Designing a minibinder against a DUF5615 family PIN-like protein

The target, a bacterial DUF5615 family PIN-like protein: MRLLADENVPLPSIFALRTAGMDVAAATEDAPGASDREVLARARREGRVLLTFDQVRRRRLPGHPLR

The starting minibinder: QRPRPPVSESFDVELPLPDDPGLTLIARVEPERDEDTGLPYIKVTLYRIRDGRRRRVTARNDGDLTREERRVIAIALLRAAAQQ

A model of the two together, with the target as the first chain:
Amino acid sequence: MRLLADENVPLPSIFALRTAGMDVAAATEDAPGASDREVLARARREGRVLLTFDQVRRRRLPGHPLR
Amino acid sequence: QRPRPPVSESFDVELPLPDDPGLTLIARVEPERDEDTGLPYIKVTLYRIRDGRRRRVTARNDGDLTREERRVIAIALLRAAAQQ
Repeated sequence: MRLLADENVPLPSIFALRTAGMDVAAATEDAPGASDREVLARARREGRVLLTFDQVRRRRLPGHPLR
Repeated sequence: QRPRPPVSESFDVELPLPDDPGLTLIARVEPERDEDTGLPYIKVTLYRIRDGRRRRVTARNDGDLTREERRVIAIALLRAAAQQ
């Protein structure tokens, strides 16, 4: 099972998933500042399931940096 | 439509907490499409239900989620990924 966490997913949550044995790549580590479109295209290209949290909601306005 | 095949429908994973019996965690899984690209992705929303009241859990900082909240999300994601 291979996941890609977008920039809205907190790193401690990603570490917890990895500790549970999940293969999780993190956009905040590999591609900081990547757009939502770029992250989604990567997930499709790499065969990863995209993980996003609505708790951060809209990535604010377009062009927002990581929190 | 038959619900047996796991297709683009949303679903909830519930996790009752034995140490806090008035509290239930729900991870709602919603398949979505990116409006710009049309590519599918999976959104997870976390809720607490306490005494019949639902409240969305918001993460403000790294580490805002409890261990139990992370667990219900992991279960929901594993279930969602198995449906891909």

All structures and outcomes here are computed predictions, not laboratory measurements.

When introduced into the starting binder, Tyr41 to Phe, Val44 to Ile and Leu46 to Glu impair predicted binding. Neither sequence is placed reliably on the target, so contacts cannot explain this. The start remains the working design.

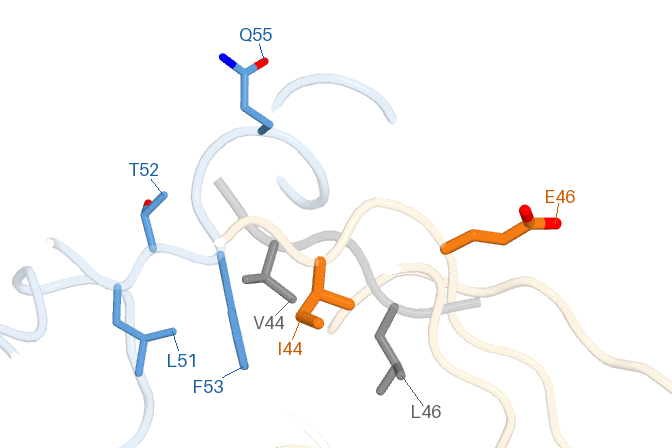
Val44 to Ile and Leu46 to Glu near target Leu51, Thr52, Phe53 and Gln55, with old side chains gray, new ones orange and target residues blue. In every panel, a dashed line is a polar contact in that particular model; the discussion ignores those that don't recur across predictions.

For Ala74 to Val, predicted affinity is greatly improved. The binder now docks convincingly, with Val74 on its helix against target Ala16 and Leu17. The larger hydrophobic side chain probably fills space that alanine leaves open. This becomes the working design.

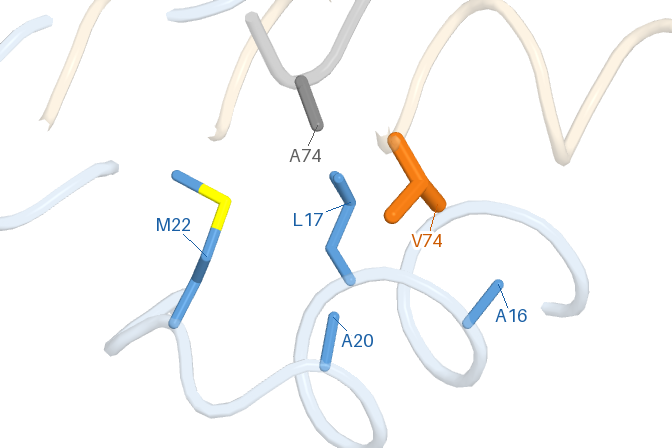
Ala74 to Val beside target Ala16, Leu17, Ala20 and Met22.

Val44 to Met has essentially no predicted effect. Either residue, on the binder's third strand, touches target Phe53 and makes backbone hydrogen bonds to target Thr52 and Asp54. A few contacts elsewhere lapse, and Val44 stays.

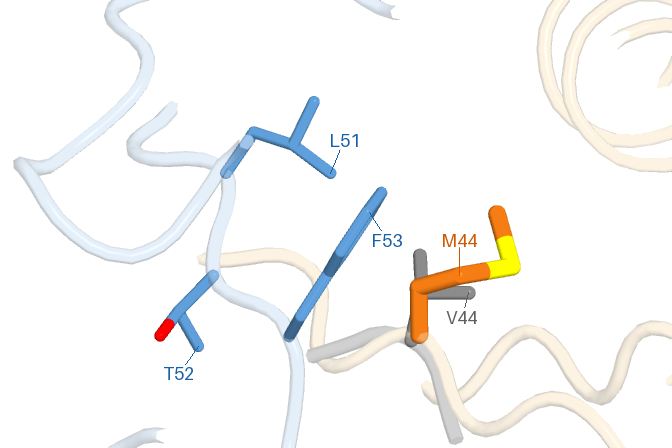
Val44 to Met beside target Leu51, Thr52 and Phe53.

Lys43 to His, Val44 to Ala, Asp64 to Glu and Ile73 to Tyr produce weaker predicted binding. The binder shifts, and position 43 trades target Thr52 and Asp54 for Gln55. Ala44 loses target Phe53 and the backbone bond to Asp54, which may outweigh Tyr73's added contact with target Ser13. None is kept.

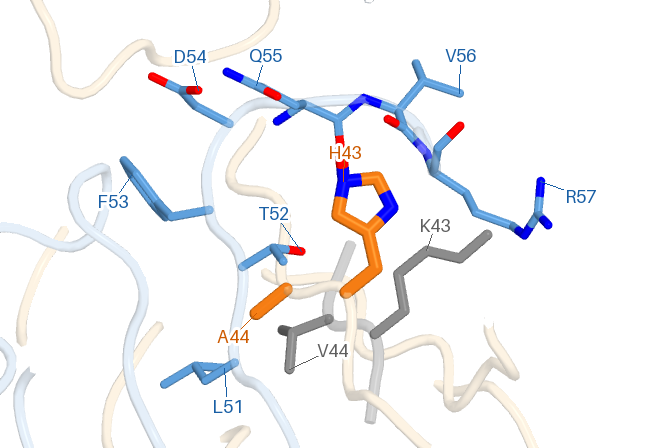
Lys43 to His and Val44 to Ala along target residues Leu51 to Arg57.

Asp36 to Trp leaves predicted binding about as it is. This loop position gains a contact with target Gly63, while contacts with target Asp54 and Gln55 disappear elsewhere. The mutation is not adopted.

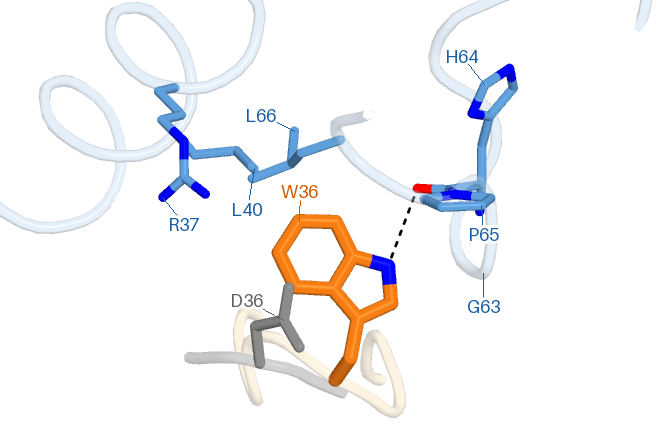
Asp36 to Trp near target Leu40, Gly63, His64 and Pro65.

The Tyr41 to Thr variant brings no real predicted gain or loss. On the third strand, threonine still reaches target Leu50 but misses Thr52, so the aromatic ring seems dispensable here. The working design is unchanged.

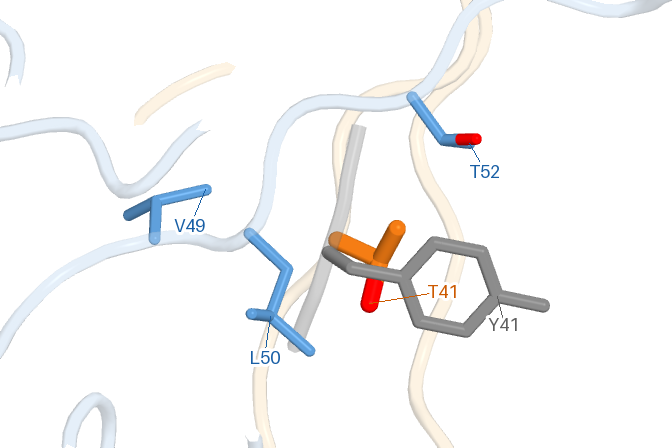
Tyr41 to Thr beside target Val49, Leu50 and Thr52.

Introduced together, Asn61 to His, Leu65 to Ala and Arg70 to His severely impair predicted binding. His61 makes no lasting contact, and His70 stays against target Pro12 and Ser13, adding a hydrogen bond to the latter. Ala65, in a loop, no longer reaches target Phe53, a plausible but unisolated cause. All are discarded.

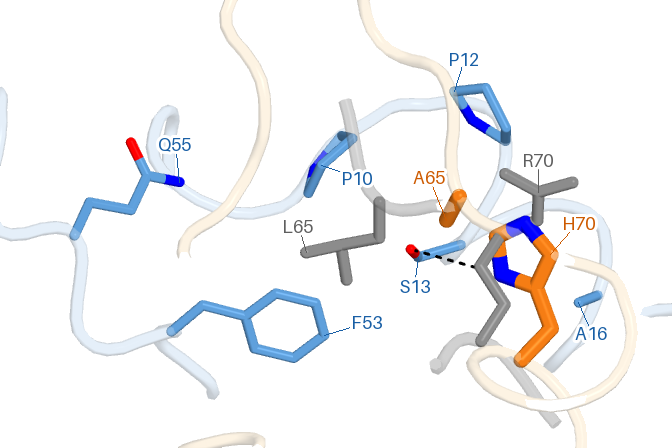
Arg70 to His and Leu65 to Ala near target Pro10, Pro12, Ser13 and Phe53.

For Ile42 to Leu, Val44 to Leu and Leu65 to Phe, predicted affinity is improved. Both leucines preserve the backbone pairing with the target's strand, although position 42 loses target Leu51. Phe65 keeps target Phe53 and adds Pro10. Aromatic rings sit well against both phenylalanine and proline, which may explain the gain, but the credit is shared. All three enter the working design.

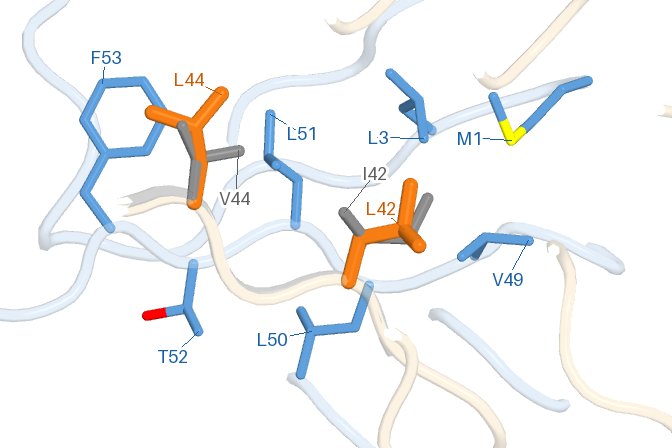
Ile42 to Leu and Val44 to Leu beside target Met1, Leu3 and Val49 to Phe53.

Val7 to Ile, Leu39 to Glu, Asp62 to Pro and Leu78 to Arg are predicted to be favorable together. Positions 7 and 62 have no persistent target contact. Glu39 meets target Leu40 and Arg44, and Arg78 meets target Met22, just as the leucines did, while binder Asp34 gains target Leu40. Glutamate may complement the arginine's charge, but the contacts do not settle the cause. All four are carried forward.

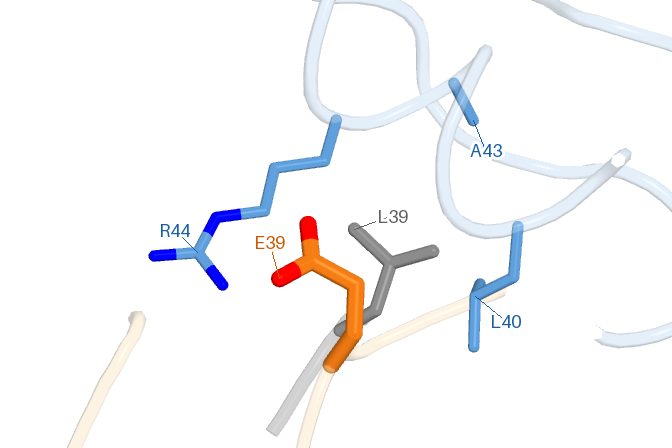
Leu39 to Glu beside target Leu40, Ala43 and Arg44.

Glu39 to Asp, Phe65 to Glu and Ile73 to Leu yield looser modelled binding. Asp39 forms a salt bridge with target Arg44, and Leu73 adds target Ser13 and Leu17. Glu65 hydrogen-bonds to target Ser13 but gives up Phe53, suggesting that the new contacts cannot replace that hydrophobic one. The set is rejected.

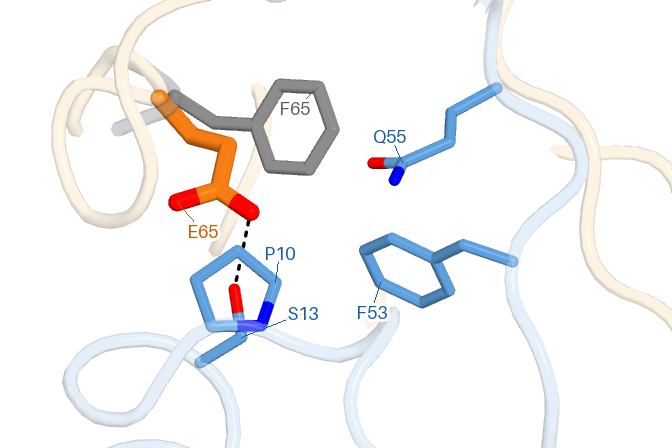
Phe65 to Glu near target Pro10, Ser13, Phe53 and Gln55.

Tyr41 to Arg weakens predicted binding. Arginine keeps target Leu50 and loses Thr52, but so did threonine, without penalty, in an earlier background. The contacts therefore leave this unexplained, though a positive charge may be unwelcome on so arginine-rich a target. Tyr41 stays.

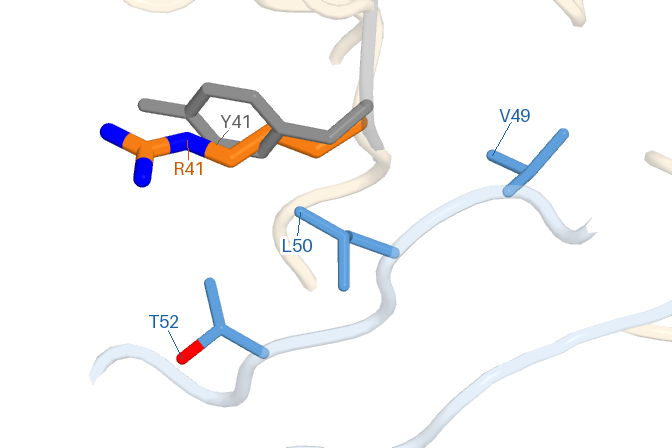
Tyr41 to Arg beside target Val49, Leu50 and Thr52.

The Ile75 to Ala variant is expected to bind about equally well. Neither residue at this helix position engages the target, although binder Arg78 loses target Met22. The working design keeps Ile75.

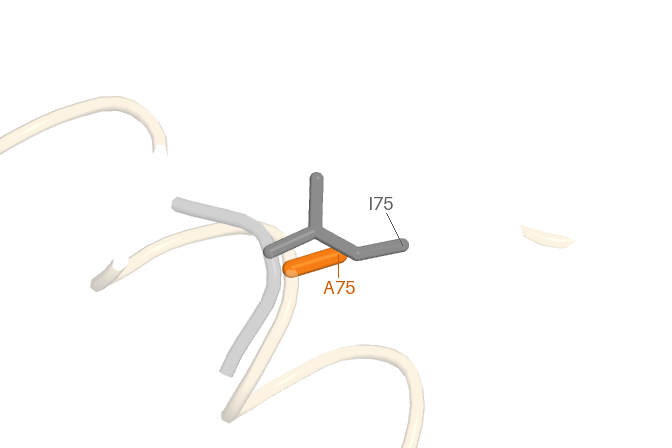
Ile75 to Ala, with no target residue near enough to show.

In combination, Glu35 to Pro, Glu39 to Leu, Phe65 to Leu and Val72 to Ile impair predicted binding. Positions 35 and 72 make no sustained target contact. Leu39 keeps the same neighbors without the negative charge, and Leu65 retains target Pro10 but loses Phe53. Either reversion could contribute, and nothing is kept.

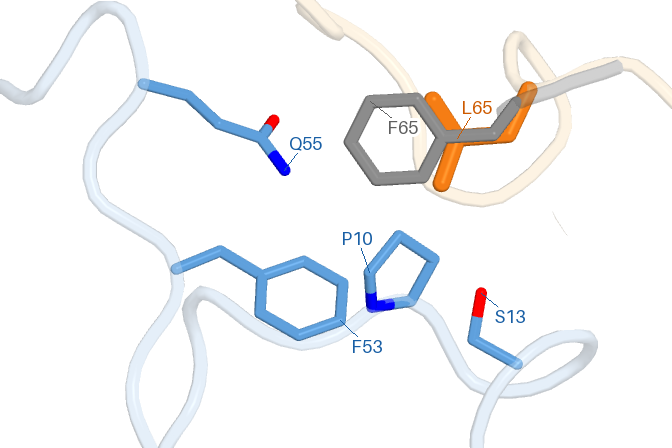
Phe65 to Leu near target Pro10, Ser13, Phe53 and Gln55.

For Glu35 to Pro, Leu42 to Ala and Phe65 to Tyr, predicted affinity is badly compromised. Tyr65 preserves both ring contacts, which points suspicion toward Ala42. It loses target Met1 and the backbone bond to target Thr52, and the binder shifts. A large side chain probably helps seat this strand. The working design stands.

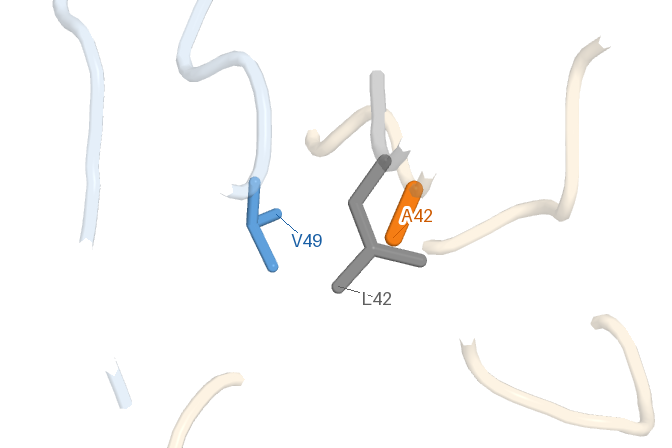
Leu42 to Ala beside target Val49, with the old binder overlaid on the new pose.

Glu35 to Leu, Leu44 to Ser, Phe65 to Leu and Val74 to Thr are strongly unfavorable in the prediction. The binder moves. Ser44 keeps its backbone bonds but loses target Phe53, as does Leu65, which only grazes target Pro10. Thr74 leaves target Ala16 and Leu17 to hydrogen-bond with Ser13. Threonine is about valine's size, so its polarity may matter, although several hydrophobic contacts vanish at once. None is retained.

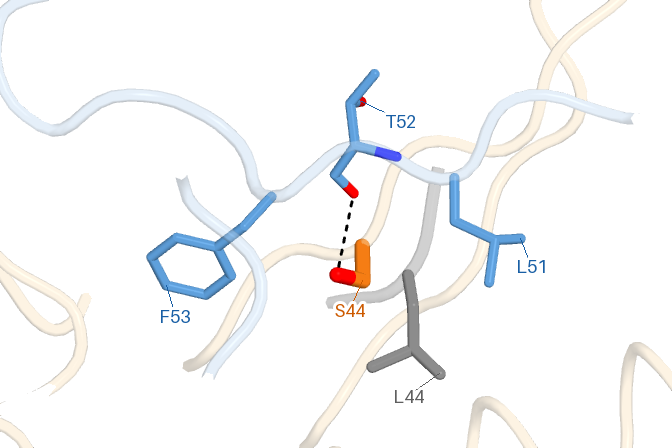
Leu44 to Ser beside target Leu51, Thr52 and Phe53.

Thr45 to Tyr, Thr58 to Leu and Gln84 to Met produce much weaker predicted binding. Tyr45 still touches target Asp54, Leu58 and Met84 rest more fully on target Val56 and Met1 respectively, and binder Arg78 trades target Met22 for a hydrogen bond to Ala20's backbone. These changes do not account for so large a drop. The mutations are set aside.

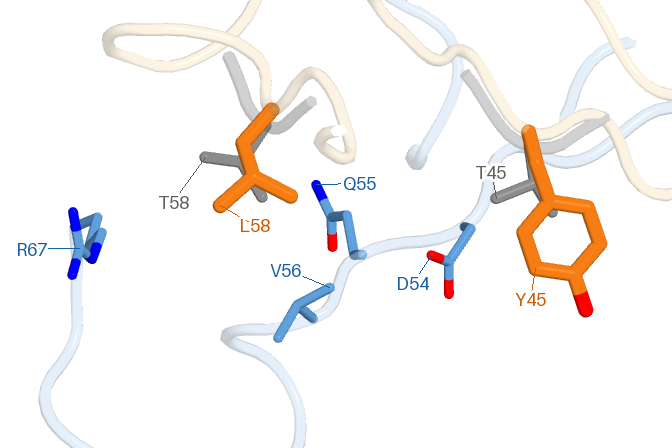
Thr58 to Leu and Thr45 to Tyr near target Asp54, Gln55, Val56 and Arg67.

The best design overall, predicted to bind far better than the start, carries Ile7, Glu39, Leu42, Leu44, Pro62, Phe65, Val74 and Arg78: QRPRPPISESFDVELPLPDDPGLTLIARVEPERDEDTGEPYLKLTLYRIRDGRRRRVTARNPGDFTREERRVIVIALRRAAAQQ

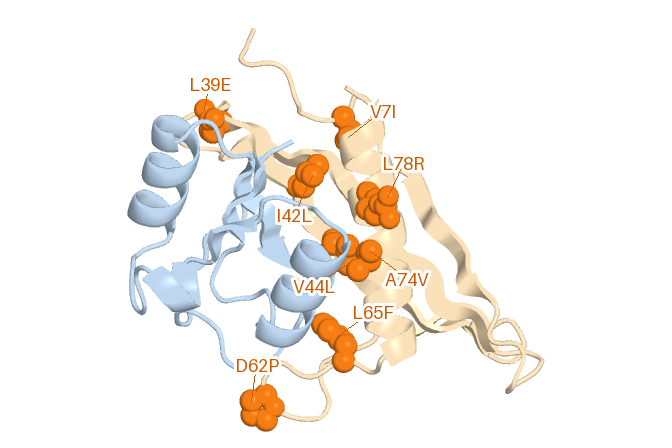
The final complex, with the target pale blue, the binder pale orange and side chains that differ from the start as orange spheres.

The predictions favor a binder strand paired with target Leu50 to Asp54, with sizeable hydrophobic side chains at binder 42, facing target Met1 and Val49, and at binder 44, facing target Phe53. Binder Ile73 and an aromatic ring at 65 also cover target Phe53, with the ring reaching target Pro10. On the binder's helix, valine at 74 against target Ala16 and Leu17 is the only gain traced to a single mutation, and Leu77 extends that patch to target Met22 and Leu51. Around this core, binder Arg56 forms a salt bridge with target Asp54, and Glu39 lies beside target Arg44.

The predictions disfavor arginine at binder 41 and, on the evidence of combined mutations, small or polar residues at 42, 44, 65 and 74. Designs that gain hydrogen bonds while surrendering hydrophobic contacts at those positions fare worse.